The target is an adipocyte-like fatty acid-binding protein from oysters (Ostreidae): MYRALSGSQGRTGWGYKGLTDFGWTVLASIRVTMALEEIKNKFEGNWQCVEIENMDPFLEAMGVNVIKRKAAAVLKPNLIITVKDGKMEFVRKLPMKEVRNQFALDEEIEVSEDDHKYKAKVSYSDGKMMIELKAVDGKSKDNVVVREIEGENLIQTATCNGVIAKTIFKKS

The starting design is a 63-residue minibinder: DDDVEDIEIYDVDYDEDEDVYKLASLVKFKDGDERYMIIKVRVEDNLNGDYVDLVIYGVEELQ

Computed backbone of the complex, before any changes:
């Protein structure tokens, strides 16, 4: 490739379009790799939930009944983030139970349980990890989760219909 | 259910045999009635925004 560009002065017949397409493909791959390295450096680890704000109104906006909302307030999972083999793994850890999910960056996947279906995608930009959950079952609610590091804390916000819940995690 | 206004959970236990959390609760109904109940919830293996999903498995009234 570089040898085909050896002459800055009037050489013809080089594969300019081929180099341009290859260059964009390589740049896109490098950007994803750099994003995953940054995510690993900043977010990887075990995170203990130390504060939750506005959870009940957020869950109400999500359509969660009062019994489940109050139960969720006392069942506060910790968060484990791992970056391995080009994927991110998020583990919500409770006593005796774990909820585990895996994502490739910018890849939309379908998550479905009996009555609930979502299309989920994780993106990363400007130090913020965004998780978009688009309901595709006609009854669940769209929501967006954003994670960012502030000092030694992981700040997680969830938004549904303009209602925002905030969770503060400390690295354990 | 639809008749419940609020609950106050005062103890949490995990039942390994049933794979449920048992929530010792004071349940406040919309008509003003209040009852002590054990509410059994199971955690679903699903990502749902900021929180794990919960399914109500059963309830037992305390005497």

The site combines a helical stretch of the target, including Ile67, Lys70, Ala71 and Val74, with a region of strands and loops carrying Arg92, Lys97 and Glu113. The binder's strands lie against the helical stretch and Lys97, while its loop at positions 44–53 reaches toward Arg92 and Glu113.

Every structure and binding effect here is computed by a predictive model, and none is measured. Each variant is built on the template, the best design so far, and compared with it.

## Variant 1

Ile9Val/Asp45Asn/Gly49Lys alters an isoleucine resting on the target's Lys70, Ala71 and Val74, a peripheral aspartate, and a glycine whose backbone hydrogen-bonds to the target's Arg92. Predicted binding is weaker than the template's. No reliable pose emerges. A lysine beside Arg92 may bring crowding and repulsion, but the edits cannot be judged separately.

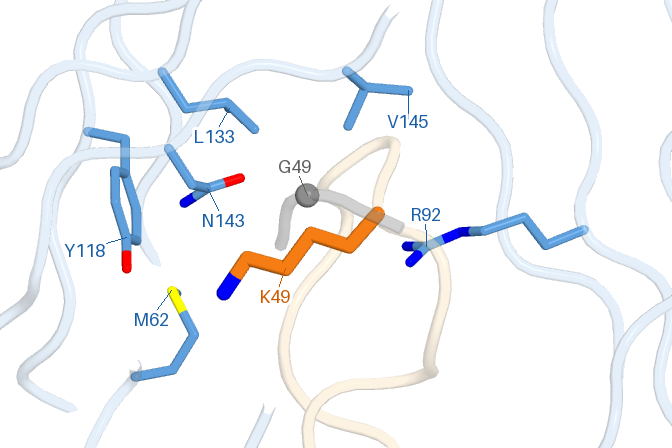
Gly49Lys near the target's Arg92 and Tyr118, with the old side chain gray, the new one orange and target residues blue. Only one of the repeated predictions is pictured each time, with dashes for its possible hydrogen bonds; the discussion ignores those that don't recur across predictions.

## Variant 2

Val4Ala/Tyr14Asp/Asp19Glu changes the binder's contacts with the target's Val66 and Ile67 (Val4), Met96 and Lys97 (Tyr14), and its salt bridge to Lys97 (Asp19). This variant is predicted to bind far more loosely. Its placement is uncertain, though stripping nonpolar surface from two separate patches is a plausible cause.

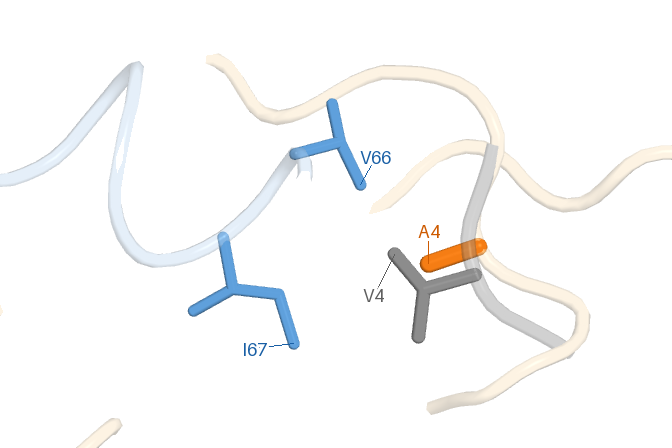
Val4Ala beside the target's Val66 and Ile67.

## Variant 3

Tyr51Ile replaces a loop aromatic lying against the target's Phe58 and Leu59. The predicted outcome for engagement is essentially no change. Isoleucine meets the target's Leu75 and Leu94 instead, apparently trading one hydrophobic contact for a comparable one. The template stays.

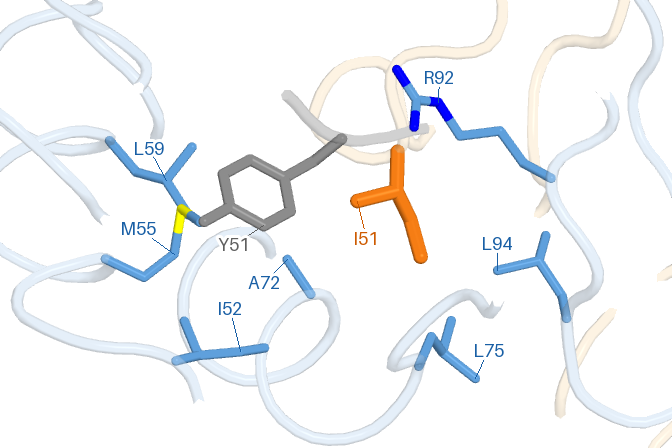
Tyr51Ile among the target's Leu59, Leu75 and Leu94.

## Variant 4

Ile9Leu/Asn46Glu/Leu47Ile edits the contact with the target's Val74 patch, an asparagine against its Glu113, and a leucine against its Asn101 and Phe103. Once these edits are introduced, the modelled interaction weakens greatly. The model cannot place the binder with confidence. Glu46 could be repelled by Glu113, and the two isomer swaps could also spoil the fit.

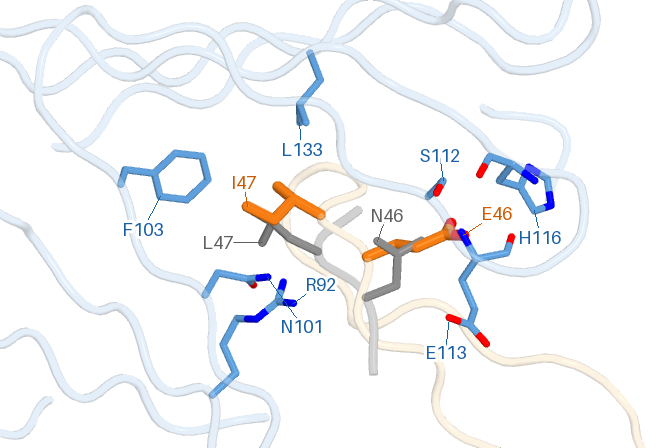
Leu47Ile and Asn46Glu near the target's Asn101, Phe103 and Glu113.

## Variant 5

Ile9Leu/Asp19Ala/Leu54Tyr changes Ile9 again, along with the salt bridge to the target's Lys97 and a leucine nestled against its Ala71, Ala72 and Leu75. With these in place, the target is predicted to be engaged far worse. There is no dependable pose, but alanine cannot pair with lysine, and tyrosine may be too bulky for the helix surface.

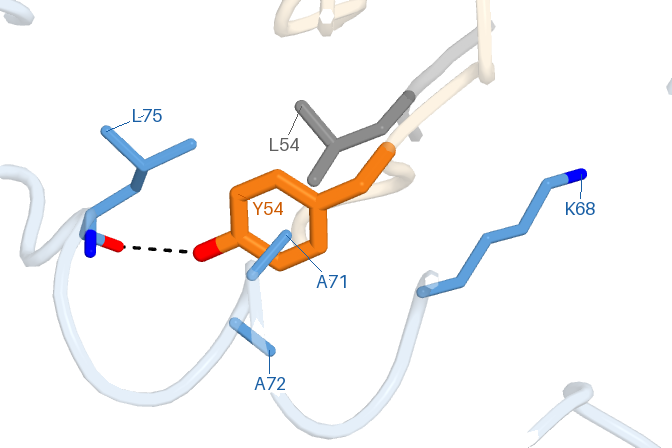
Leu54Tyr facing the target's Ala71, Ala72 and Leu75.

## Variant 6

Asp19Leu/Tyr51Gly/Leu54Tyr replaces the same salt-bridging aspartate and helix-facing leucine, plus the ring touching the target's Phe58 and Leu59. Computed binding is much weaker than the template's, and the pose is again unresolved. Variants 5 and 6 both lose Asp19 and gain Tyr54, which casts suspicion on those changes without distinguishing between them.

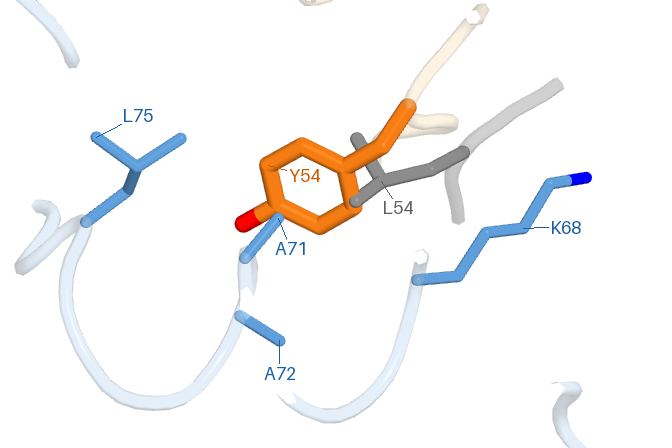
Leu54Tyr beside the target's Lys68, Ala71 and Leu75.

## Variant 7

Asp6Glu lengthens a side chain that forms a salt bridge with the target's Lys70. The binder is predicted to hold the target more loosely. Glu6 finds no stable partner. The binder's Val4 loses the target's Ile67, which Asp1 now touches, and its Tyr21 loses Lys97. Since the charge is unchanged, this lone edit suggests that the bridge depends on side-chain length.

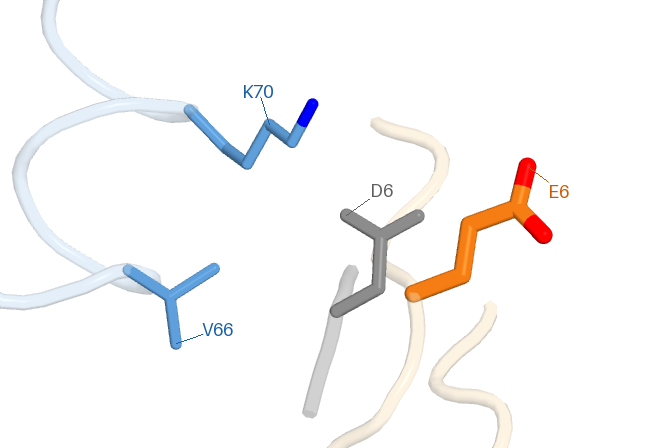
Asp6Glu near the target's Val66 and Lys70.

## Variant 8

Glu44Asp/Asn48Ile/Val52Gln edits an acid close to the target's like-charged Glu113, an asparagine grazing its Met62 and Leu133, and a valine on its Leu94. The result is a predicted improvement, and this becomes the template. Ile48 settles against the target's Asn101 and Phe103, Gln52 meets Met62, and Asp44 contacts Glu113 despite their shared charge. The binder's Val43 gains a backbone hydrogen bond to Lys97. Burying a hydrophobic side chain at 48 is a likely contributor, though it is not tested alone.

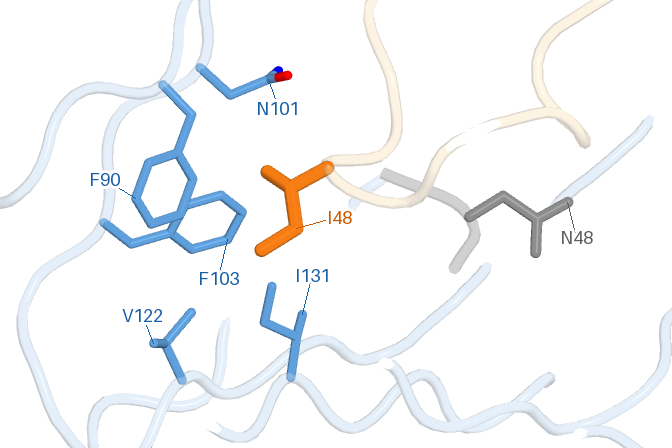
Asn48Ile near the target's Asn101 and Phe103, with the old binder laid onto the new pose.

## Variant 9

Ile9Gly/Asp19Asn/Leu23Val alters the binder's contacts with the target's Lys70 and Val74, Lys97, and Ala71, respectively. The modelled interaction weakens sharply, leaving no trustworthy pose. Reduced packing and a neutralized salt bridge could both contribute, and glycine may also destabilize the strand.

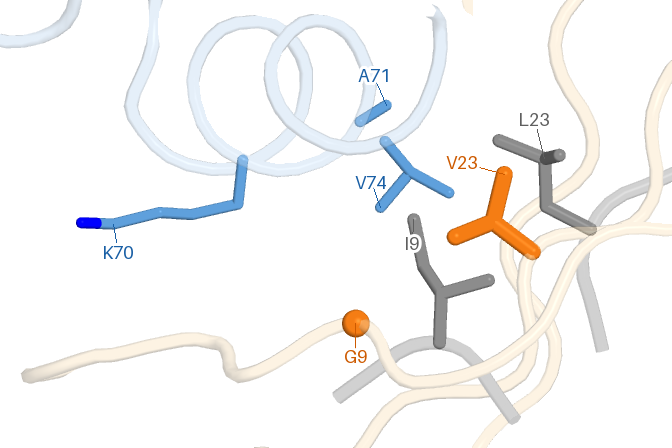
Ile9Gly and Leu23Val opposite the target's Lys70, Ala71 and Val74.

## Variant 10

Tyr14Phe/Asp45Glu/Asp50Asn edits the ring on the target's Met96 and Lys97, and two aspartates that only skim the target, near Arg100 and Arg92 respectively. The target is predicted to be engaged about as well as by the template, which is retained. Phe14 keeps both partners, suggesting the hydroxyl is dispensable, and Asn50 remains marginal. Glu45 forms a salt bridge with Lys97, but the binder's Val43 loses its backbone bond to that residue, perhaps cancelling the gain.

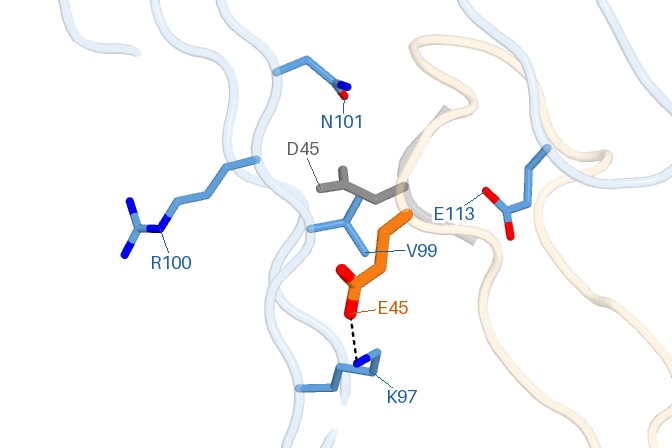
Asp45Glu near the target's Lys97 and Arg100.

## Variant 11

Leu47Ser changes a residue that, in the current template, touches the target's Tyr118 and bonds to its Arg92 through the backbone. Predicted binding is stronger, and the edit is carried forward. Ser47 keeps that bond, adds a side-chain hydrogen bond to Arg92, and bonds to Asn101 through its backbone. The binder's Ile48 gains a backbone bond to the target's Glu113, and its Asp44 no longer sits unfavorably near that acid, although Gln52 leaves Met62. A small hydroxyl side chain probably lets the loop settle among these polar groups.

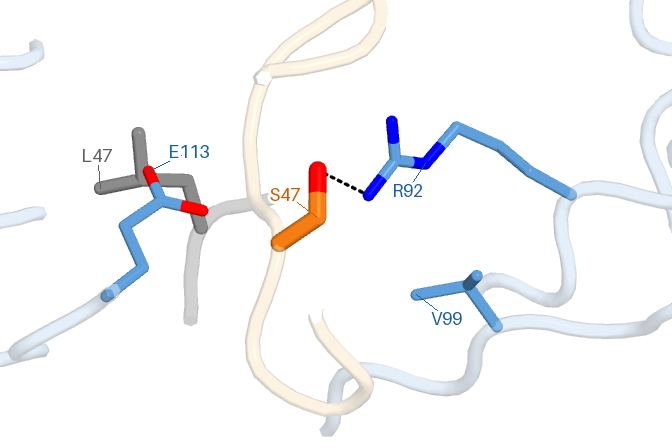
Leu47Ser near the target's Arg92 and Glu113, with the old binder laid onto the new pose.

## Variant 12

Asp44His/Asp53Gly/Val59Met replaces two acids touching the target's Glu113, the first also close to its Asp114, and a valine with no stable target contact. This variant is predicted to bind more tightly and becomes the template. His44 stays against Glu113, Gly53 hydrogen-bonds to it through the backbone, and Met59 just brushes the target's Ile67. The binder's Ile48 gains a backbone bond to Arg92, while its Leu54 loses Ala71. Less negative charge around Glu113 may help, but no single edit can be credited.

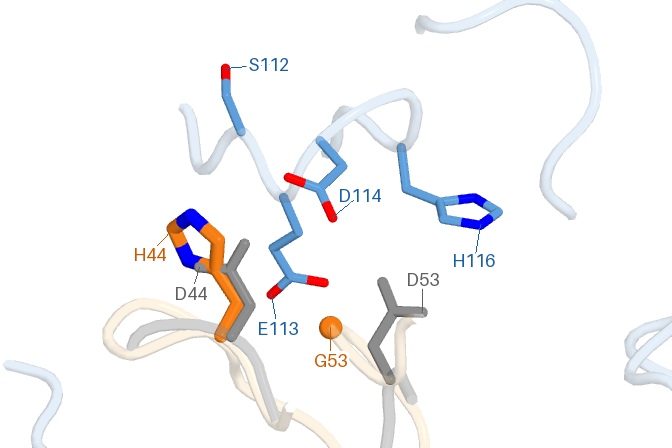
Asp44His and Asp53Gly near the target's Glu113 and Asp114.

## Variant 13

Ile9Thr/Tyr14Met/Gln52His edits residues lying against the target's Lys70 and Val74, Met96 and Lys97, and Tyr118, respectively. The predicted outcome is a large loss. The pose shifts, and His52 meets Met62 and Glu113. Thr9 retains only Val74 and Met14 only Met96, while the binder's Leu54 leaves Lys68. Lysine stems offer useful nonpolar surface, so losing contact with them may explain the decline.

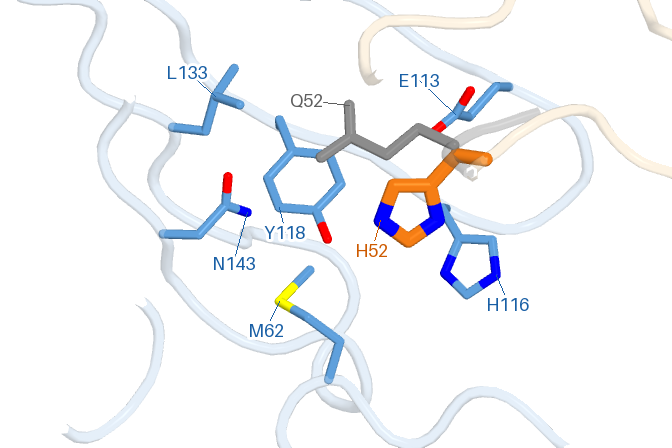
Gln52His among the target's Met62, Glu113 and Tyr118.

## Variant 14

Asp6Leu/Val43Leu/Met59Ala changes the salt bridge to the target's Lys70, a valine touching its Leu94 and backbone-bonded to Lys97, and a methionine at the edge of its Ile67. The computed interaction becomes far weaker. Leu43 extends its packing to Lys97 and Val99, but Leu6 and Ala59 find no lasting partners, and the binder's Val4 loses Ile67. The echo of variant 7 points to the missing Asp6 bridge as a likely cause.

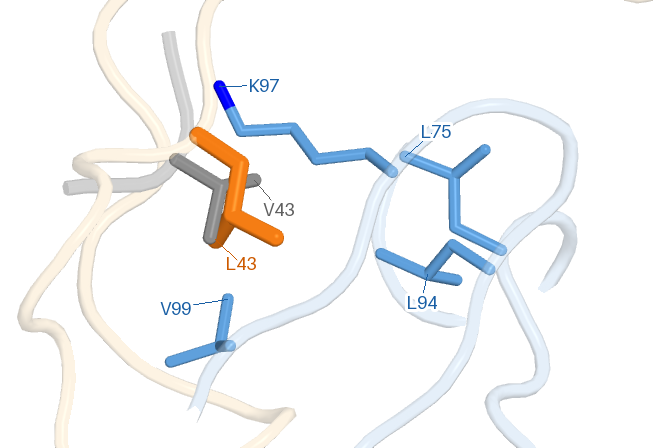
Val43Leu beside the target's Leu94, Lys97 and Val99.

## Variant 15

Ile7Leu/His44Asp/Tyr51Gly edits an isoleucine on the target's Ile67 and Lys70, the histidine on its Glu113, and a tyrosine that now touches its Leu59, Met62 and Val64 and hydrogen-bonds to Tyr118. The target is predicted to be engaged better, making this the template.

Leu7 keeps the same partners, Asp44 bonds to the backbone of the target's Asp114 despite the like charge, and Gly51 makes little contact. The binder's Asp50 gains a hydrogen bond to Gln156 and its Leu54 regains Ala71, but Gln52, Gly53 and Leu54 each give up a contact. These trades do not clearly explain the gain, though glycine may let the loop relax. Evidently position 44 can accept an acid, and Tyr51Gly, also present in variant 6, is not harmful in every setting.

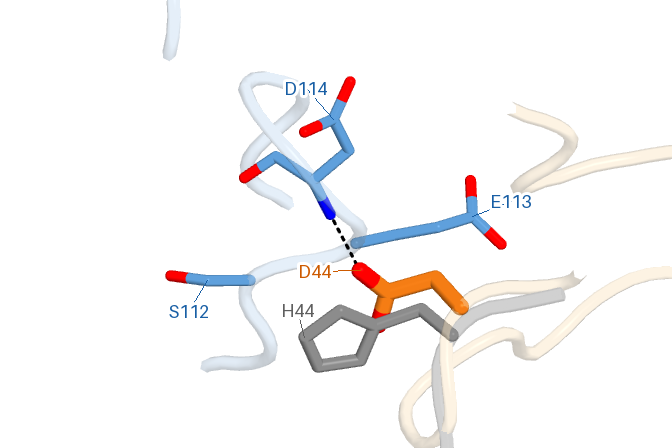
His44Asp beside the target's Glu113 and Asp114.

## Variant 16

Glu5Gln/Asp13Glu/Asp50Asn changes two acids on the fringes of the target's Val66 and Met96, and an aspartate that now touches its Pro77, pairs with Arg92 and hydrogen-bonds to Gln156. Predicted binding is on par with the template, which stays. Gln5 and Glu13 contribute little contact, while Asn50 turns to the target's Met62 and Tyr118. The backbone of the binder's Gly49 switches from Arg92 to Glu113. The loop seems able to exchange one polar network for another.

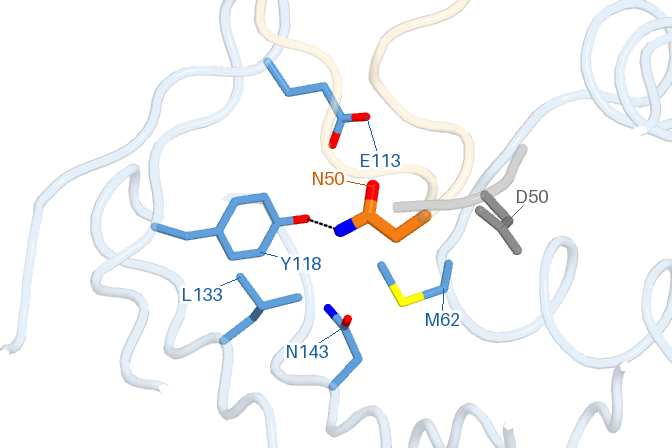
Asp50Asn near the target's Met62 and Tyr118, with the old binder laid onto the new pose.

## The resulting design

The best design is variant 15: DDDVEDLEIYDVDYDEDEDVYKLASLVKFKDGDERYMIIKVRVDDNSIGDGQGLVIYGMEELQ

It differs from the start by Ile7Leu/Glu44Asp/Leu47Ser/Asn48Ile/Tyr51Gly/Val52Gln/Asp53Gly/Val59Met. Its predicted binding is far better, and its interface is modelled with confidence.

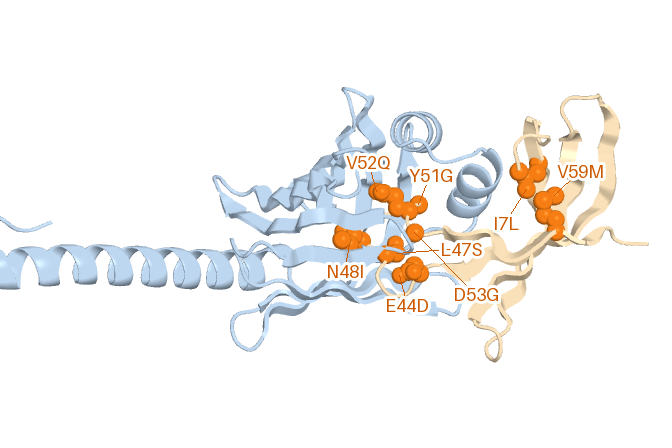
The final complex, with the target pale blue, the binder pale orange and side chains that differ from the start as orange spheres.

## What this target wants

Along the target's helical stretch, the predictions favor aliphatic side chains at binder positions 4, 7, 9, 23, 54 and 56, covering Ile67, Ala71, Val74 and the nearby lysine stems. They favor the short acid Asp6 opposite the target's Lys70. Around its Pro95, Met96 and Lys97, the favored arrangement keeps Asp19 and aromatic rings at binder positions 14 and 21.

In the binder's loop, the predictions favor a small hydrogen-bonding serine at 47 for the target's Arg92, a hydrophobic residue at 48 against its Val111 and Leu133, and glycines at 49, 51 and 53. Positions 44 and 50 appear more tolerant.

The changes to avoid are lengthening or removing the acid at 6 and, more tentatively, replacing Ile9 or Asp19, losing the ring at 14, or enlarging Leu54. Of these, only Asp6Glu is tested alone, so the rest are inferences from combined edits.